Side-chain replacements in a minibinder against peptide deformylase

Target, bacterial peptide deformylase: MALRTIREIGDDVLVKNCKEVKEITPRIKELVEDMLETMYEANGVGLAAPQVGILKRIFVIDVTGEDPMVFINPEILETSGEQTGYEGCLSVPGKSGIVTRANYVKAKATDLDGNEFIIEGEELLARAIQHENDHLNGKMYVDKVEGELVDNEELIAQQEEEE

Starting binder, 66 residues: MSLLEFLLKIMKRLRGKKKPKEPNPRFKEFLKKQGFTFENDEAFKILSTFTDKALEVFKILLYLRL

Predicted starting complex, target first:
């Protein structure tokens, strides 16, 4: 297990399409382990393989820090509803912006054991799945932001003032 | 440092009022949907001090870590 460098906005790897995983090899398992460790070190909720420089259709999500989910060759099957709010990305450090996404997602993917699974998410999980899936298509939340990006420190300061 | 600990450090800038011994029902339900558990006394104690505004800020902070 090793930490990998999180690629930041402006890196060409982030705007490319990822390729499907044909076989879950020991190298794929090692990549996923490294991605999880890298995500935890960055205090992240999600991470996609292009964010560590690998153009494969893989992302990981762990909203609690104790329940990792691995998505290999993910496909969004259904979306519904709407949520609008601030969103950030580990590849756009210190910034956030308002993004509208579906509030419900149904997706399928393959896990590390090669088993296909279906998951339904709402709210944070729905946003996370859509966010990470965009990375696999070379898209980032900044492509969908309504208005301007804001500094996270300024956003937090606004919340303290309103309290 | 865990994600929860990291986010709570950021929230130290927010003043919280004492809450009833039970966490805010809406936020507790939100966390359960995300897979959080409240079996850890430390997490429960921290959550029981959040105002509704502070809990909304905590949700925002989670959304910033995608």
């Amino acid at each position: 297990m090793a930490l990998r460098t999180i690629r930041e906005i402006g890196d060409d790897v982030l705007v490319k399409n990822c390729k499907e995983v044909k076989e879950i090899t020991p190298r794929i398992k090692e990549l996923v382990e490294d991605m999880l460790e890298t995500m935890y070190e960055a205090n992240g909720v999600g991470l996609a393989a292009p964010q560590v420089g690998i153009l494969k259709r893989i992302f990981v999500i762990d909203v609690t820090g104790e329940d990792p989910m691995v998505f290999i060759n993910p496909e969004i099957l259904e979306t519904s509803g709407e949520q609008t709010g601030y969103e950030g990305c580990l590849s756009v450090p210190g910034k956030s912006g308002i993004v509208t996404r579906a509030n419900y997602v149904k997706a399928k993917a393959t896990d590390l054991d090669g088993n296909e699974f279906i998951i339904e998410g709402e709210e944070l999980l729905a946003r996370a799945i859509q966010h990470e899936n965009d990375h696999l298509n070379g898209k980032m939340y900044v492509d969908k932001v309504e208005g301007e990006l804001v500094d996270n420190e300024e956003l937090i300061a606004q919340q303290e003032e309103e309290e | 440092m865990s994600l929860l600990e990291f986010l709570l450090k950021i929230m130290k800038r927010l003043r919280g009022k004492k809450k009833p011994k039970e966490p805010n029902p809406r936020f507790k339900e939100f966390l359960k949907k995300q897979g959080f558990t409240f079996e850890n006394d430390e997490a429960f104690k921290i959550l029981s001090t959040f105002t509704d505004k502070a809990l909304e800020v905590f949700k925002i902070l989670l959304y910033l870590r995608l």

The site centred on a pocket lined by target Val45, Glu87, Arg127, Ala128 and His131 and flanked by the target's Asn43 and Gly88 loops. Binder residues 63 to 66 lay in and around this pocket, while the binder's first and fourth helices met a target helix bearing Ile156, Gln159 and Glu160.

All structures and effects on binding were computed, so they are plausible estimates rather than measurements. Each design was made from, and compared with, the best so far, called the reference.

1. With Leu14 to Ile, the binder was predicted to bind far more tightly. In the first helix, leucine had touched target Glu160; isoleucine also reached target Ile156, although binder Lys53 lost a salt bridge. The added nonpolar contact may have helped in this setting. This design became the reference.

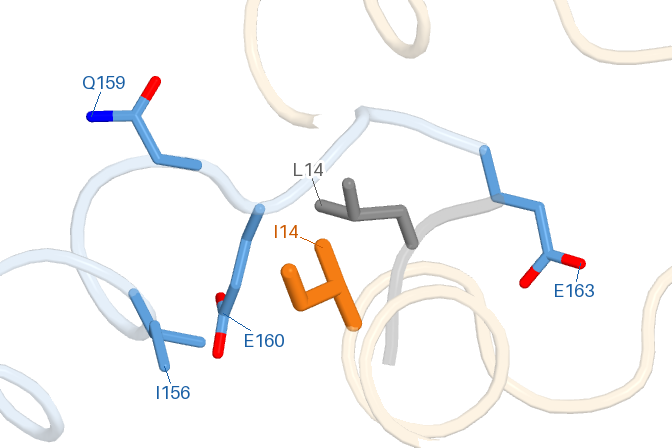
Leu14 to Ile beside target Ile156, Gln159 and Glu160, with the old side chain gray, the new one orange and target residues blue. In every panel, a dashed line is a polar contact in that particular model; the discussion ignores those that don't recur across predictions.

2. Phe36 to Asn was judged a large loss in predicted affinity. The loop phenylalanine had rested against target Val63 and Thr64, whereas asparagine met target Thr64 and Asp67. A small amide probably could not replace the ring's cover of the valine, despite new polar contacts elsewhere. Phe36 stayed.

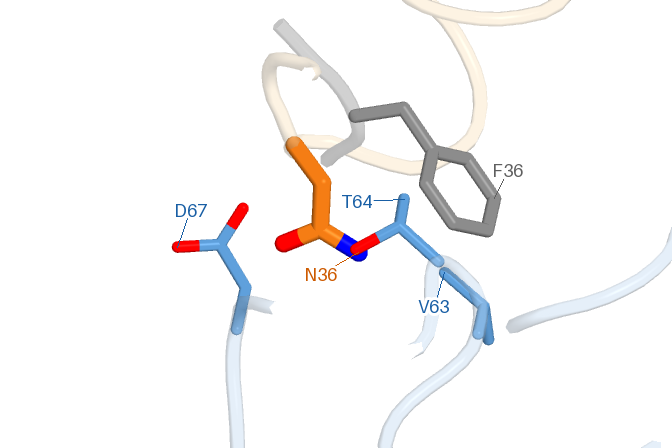
Phe36 to Asn near target Val63, Thr64 and Asp67, with the old binder laid onto the new pose.

3. Predicted affinity for Thr51 to Ser was improved. Neither side chain made a steady target contact from this loop position, so the contacts did not explain the gain. Ser51 was carried forward.

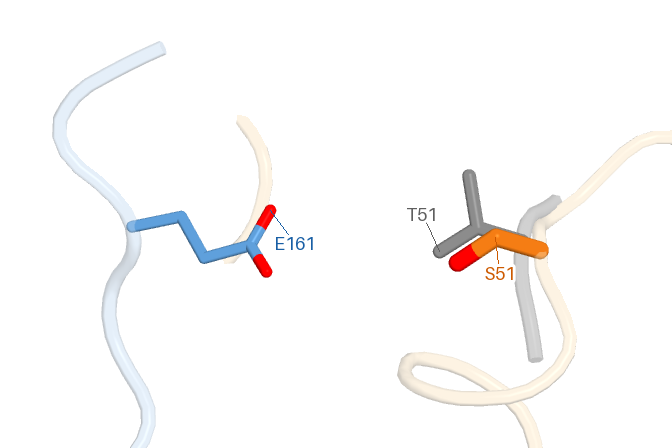
Thr51 to Ser, shown with target Glu161.

4. Between the reference and a design with Leu3 to Ala, Phe6 to Asp and Leu66 to Val, the better predicted binder was the reference. Binder positions 3 and 6 largely withdrew from target Asn43. Valine stayed in the pocket but lost the hydrogen bond from its backbone to target His131, and binder Tyr63 lost its backbone bond to target Gly88. Shrinking any of the three hydrophobic side chains could have been responsible.

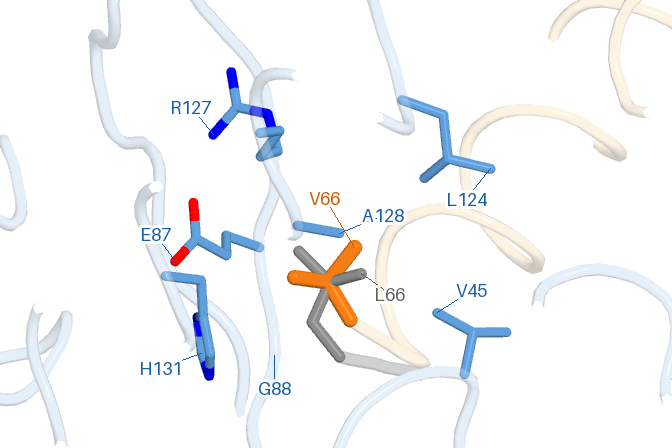
Leu66 to Val among target Val45, Arg127, Ala128 and His131.

5. When Arg13 to Lys, Arg15 to Phe and Leu64 to Ser were introduced, modelled binding stayed about the same. The arginines' salt bridges to target Glu153 and Glu161 disappeared, as did the leucine's contacts with target Tyr86 and Glu87. New hydrogen bonds from binder Gln34 to target Glu123 and Leu124 may have compensated. The reference was kept.

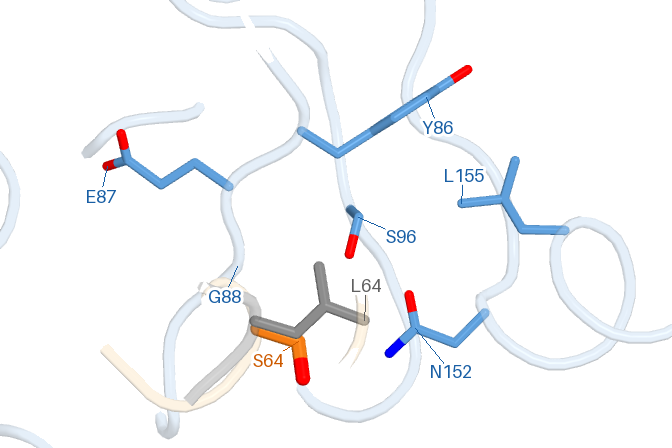
Leu64 to Ser near target Tyr86, Glu87 and Gly88.

6. With Ile14 to Leu, the binder was expected to hold about as tightly. Leucine kept target Glu160 but gave up target Ile156, Gln159 and a backbone bond to Glu161, and binder Arg15 lost its salt bridge. Isoleucine's earlier advantage thus did not reappear with Ser51 present, for reasons the contacts did not reveal. The reference retained Ile14.

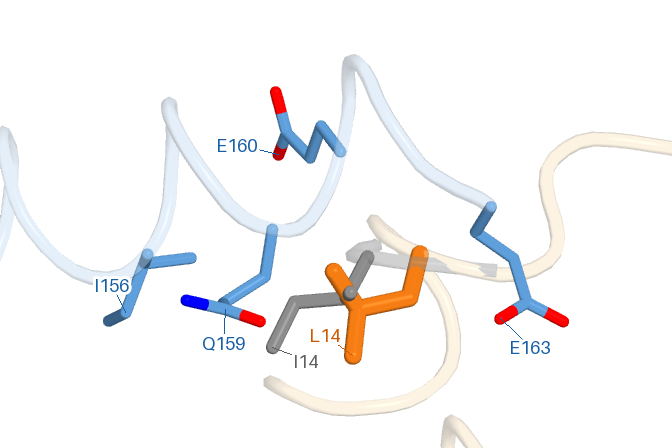
Ile14 to Leu beside target Ile156, Gln159 and Glu160.

7. Ile14 to Leu, Val57 to Leu and Leu64 to Ala were together judged a gain in predicted affinity. In the fourth helix, Val57 had touched only target Gln159, but the longer leucine also reached target Leu155 and Ile156. Ala64 exchanged contacts with target Tyr86 and Glu87 for a backbone hydrogen bond to target Cys89. Binder Ile10 also met target Ile156, and binder Arg13 gained a salt bridge to target Glu160. Since Ile14 to Leu alone had been neutral, the gain probably involved fuller hydrophobic contact at 57, closer backbone pairing at 64, or both. All three replacements entered the reference.

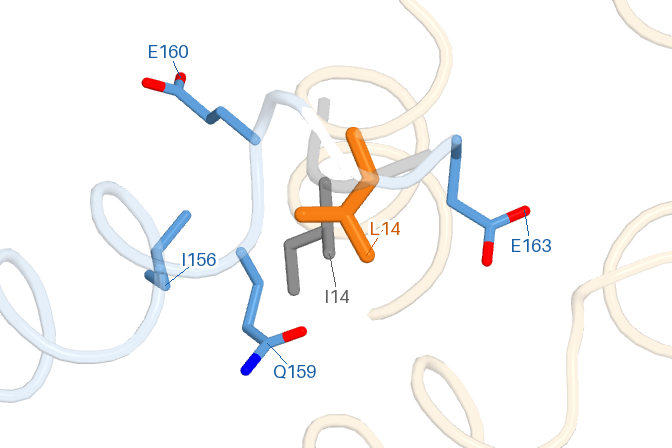
Ile14 to Leu, shown with target Ile156, Gln159, Glu160 and Glu163.

8. Of the reference and a design with Ser2 to Glu, Arg15 to Val and Ala64 to Lys, the predictions favored the reference by far. Lys64 lost the backbone bond to target Cys89, and binder Arg13 lost its salt bridge to target Glu153. Glu2 made no steady contact, while Val15 gained contacts with target Glu161 and Glu163. A long, charged residue at 64 may have disturbed backbone pairing, but its effect was not isolated.

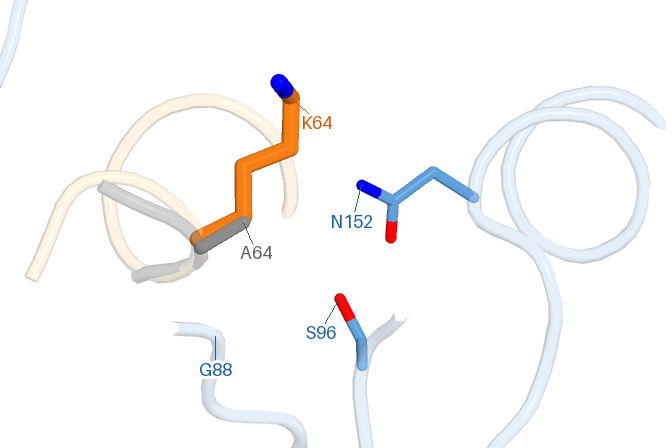
Ala64 to Lys near target Gly88, Ser96 and Asn152.

9. When Met1 to Arg, Leu57 to Phe and Tyr63 to Ala were introduced, computed binding weakened. Position 1 had hardly engaged the target, and Phe57 kept leucine's partners. Ala63 preserved the backbone bond to target Gly88 but lost the ring's contacts with target Leu124 and Arg127 and the hydrogen bond to that leucine's backbone. Removing the tyrosine was the likeliest cause, though untested alone. The reference stood.

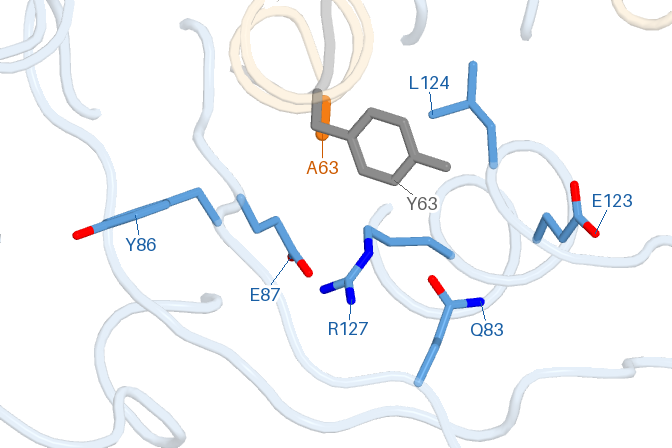
Tyr63 to Ala beside target Tyr86, Leu124 and Arg127.

10. With Ala54 to Asn, the binder was predicted to bind about as tightly. Alanine, in the fourth helix, had only grazed target Glu163, whereas asparagine formed a hydrogen bond to target Gln159. Such a bond may merely repay the cost of displacing water. Ala54 was kept.

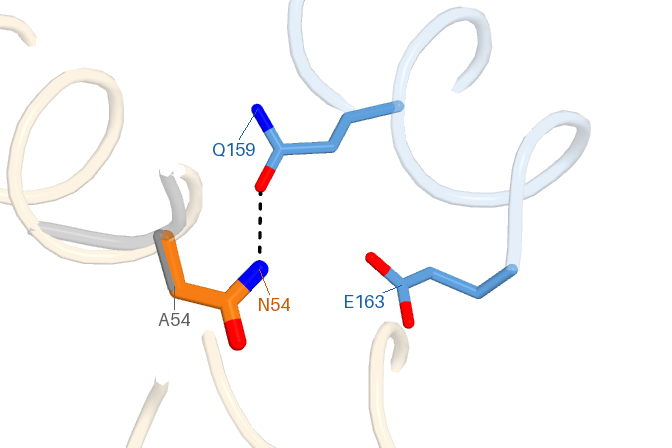
Ala54 to Asn with target Gln159 and Glu163.

11. Leu3 to Gln was judged a loss in computed affinity. Leucine, early in the first helix, had lain against target Asn43; glutamine instead hydrogen-bonded to the backbone of target Asn43 and Gly44. Nonpolar cover apparently served this loop better than added polar bonds, and Leu3 stayed.

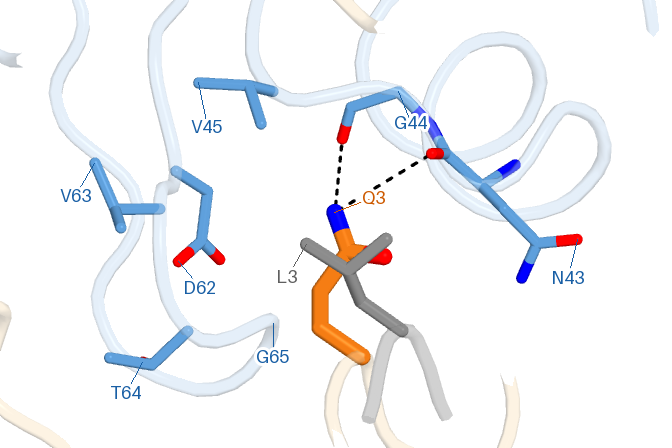
Leu3 to Gln near target Asn43, Gly44 and Val63.

12. Predicted affinity for Arg13 to Lys, Ser51 to Lys and Arg65 to Gln was severely compromised. Lys13 lost the salt bridges to target Glu153 and Glu160 and the contact with target Ile156, while position 51 remained peripheral. Gln65 kept arginine's hydrogen bonds but no longer nestled against target Val45. Losses at 13 and 65 may have added together. Nothing was carried forward.

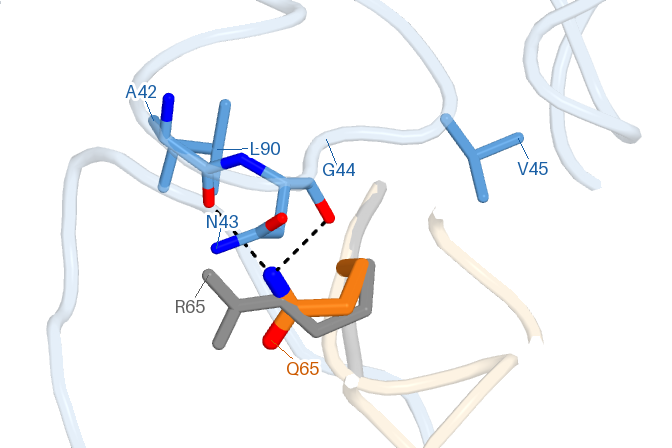
Arg65 to Gln beside target Ala42, Asn43, Gly44 and Val45.

13. Between the reference and a design with Leu14 to Ile, Arg15 to Phe and Arg65 to Met, the far better modelled binder was the reference. Methionine, having no side-chain donor, lost the hydrogen bonds to the backbone of target Ala42 and Asn43. Ile14 shifted its contact to target Ile156, Phe15 scarcely met the target, and binder Arg13 lost hold of target Glu160. Either region could have contributed.

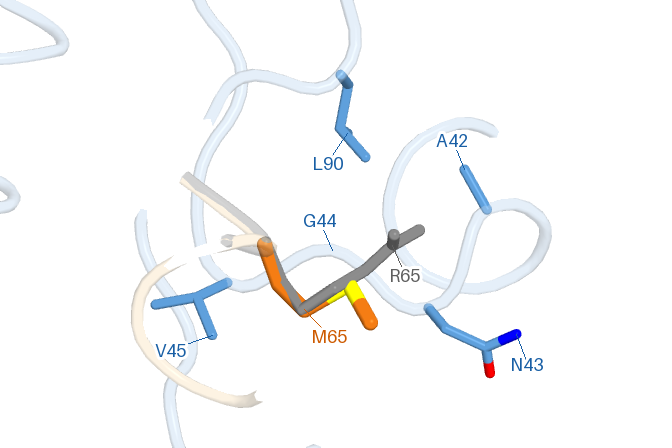
Arg65 to Met beside target Ala42, Asn43, Gly44 and Val45.

14. When Leu66 to Gln was introduced, predicted binding weakened. The terminal glutamine gained hydrogen bonds to the backbone of target Leu90 and Ala128 but lost leucine's close fit against target Glu87 and Ala128. Burying an amide in this pocket probably cost more than the bonds returned. Leu66 stayed.

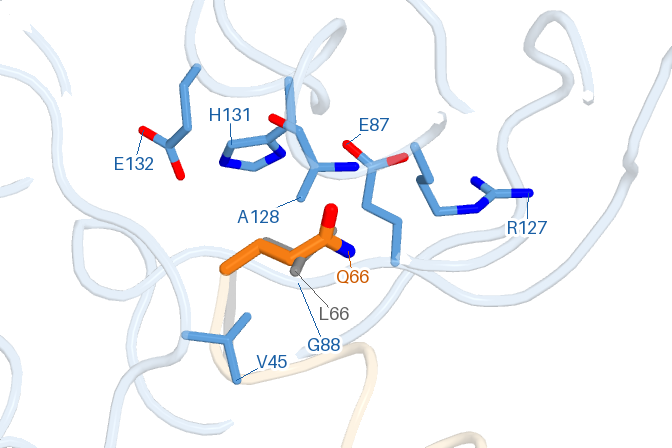
Leu66 to Gln among target Val45, Glu87, Ala128 and His131.

15. With Lys33 to Asn, Ala64 to Trp and Arg65 to Val, the binder was expected to bind far less tightly. Asn33 lost the salt bridge to target Glu123, and Val65 lost the side-chain hydrogen bonds to target Ala42 and Asn43. Trp64 kept the backbone bond to target Cys89 and reached target Asn152. The lost polar contacts offered a plausible explanation, although tryptophan's bulk could not be excluded. The reference was unchanged.

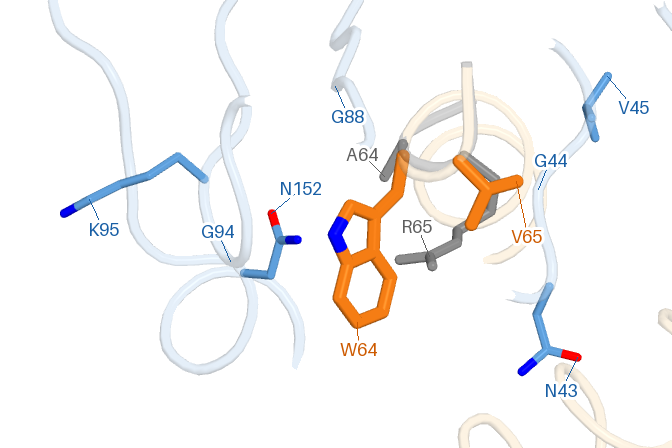
Arg65 to Val and Ala64 to Trp, with target Asn43, Val45, Gly88 and Asn152.

16. Leu66 to Ile was judged to make no real difference to predicted affinity. Isoleucine touched the same pocket residues, although its backbone lost the bond to target His131. Filling the pocket with a nonpolar group of this size seemed to matter more than that bond. Leu66 was kept.

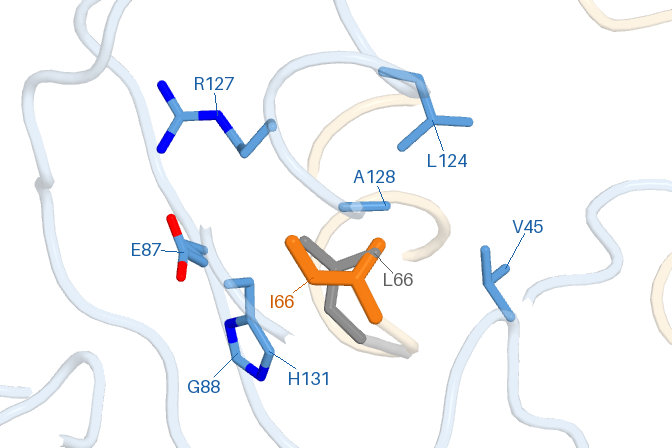
Leu66 to Ile among target Val45, Glu87, Arg127, Ala128 and His131.

17. Computed affinity for Arg15 to Ile, Lys33 to Tyr and Arg65 to Gln was reduced. Position 15 had no steady contact before or after. Tyr33 still touched target Glu123 but traded the salt bridge for a hydrogen bond to target Glu122, and Gln65 again fitted less closely against target Val45. Removing positive charge near an acidic surface may have contributed. The reference stood.

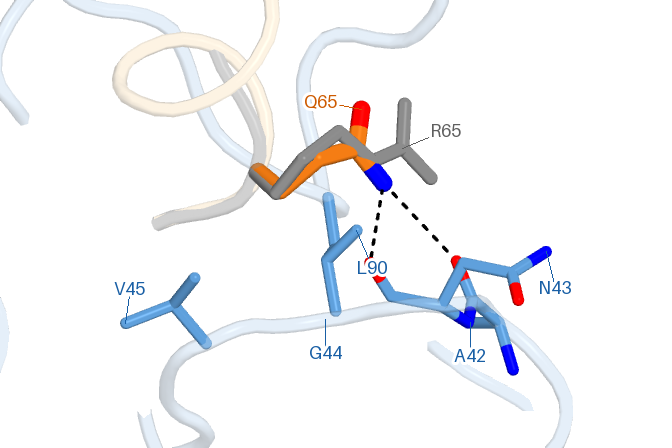
Arg65 to Gln, shown with target Ala42, Asn43, Val45 and Leu90.

18. Of the reference and the Arg13 to Tyr design, the better predicted binder was the reference. Arginine had bridged target Glu153 and Glu160 while lying across target Ile156; tyrosine only brushed the second glutamate. This single replacement suggested that a long, positive side chain suited the acidic target helix.

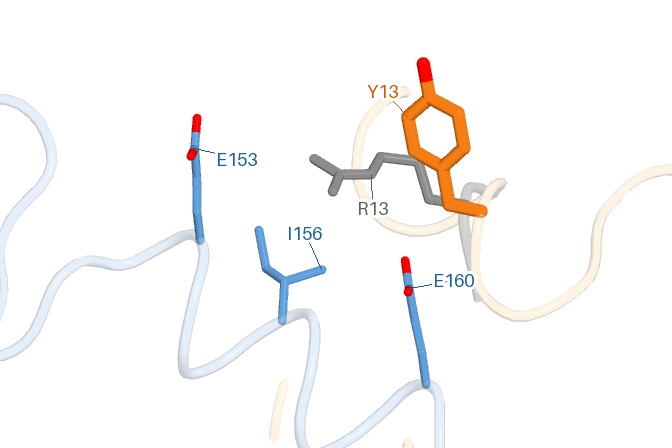
Arg13 to Tyr beside target Glu153, Ile156 and Glu160.

19. When Gln34 to Met was introduced, modelled binding stayed about the same. Glutamine, in the second helix, had skimmed target Val63, Thr64 and Leu124, whereas methionine settled against that leucine. The firmer contact apparently added little, and Gln34 was kept.

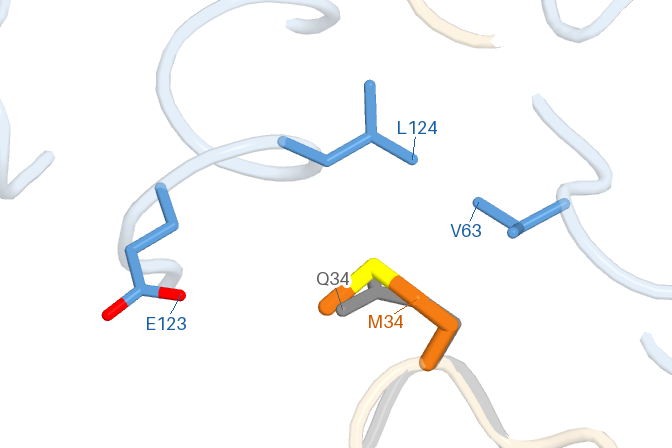
Gln34 to Met near target Val63, Glu123 and Leu124.

Design 7 was the best overall and was predicted to bind far better than the start, with a confidently modelled interface. It carried Thr51 to Ser, Val57 to Leu and Leu64 to Ala, position 14 having returned to leucine.

Final binder: MSLLEFLLKIMKRLRGKKKPKEPNPRFKEFLKKQGFTFENDEAFKILSTFSDKALELFKILLYARL

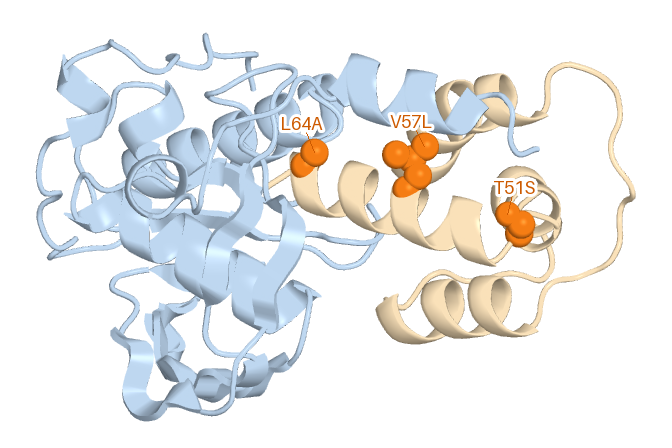
The final complex, with the target pale blue, the binder pale orange and side chains that differ from the start as orange spheres.

At the pocket, the predictions favored a binder whose residues 63 to 65 paired backbone to backbone with target Gly88, Cys89 and Val45, followed by leucine or isoleucine at 66. They also favored tyrosine at 63, a small alanine at 64 and arginine at 65, although these positions were only changed alongside others. Every design lacking Arg65 fared worse.

Along the target helix, the predictions favored binder Arg13 between the glutamates and aliphatic side chains at 14 and 57. Hydrophobic Leu3 and Phe36 covered the target's Asn43 and Val63 loops, and serine was preferred at binder position 51 without an evident contact. The predictions argued against polar amides at 3, 36 or 66, and more generally against giving up a close nonpolar fit for extra hydrogen bonds.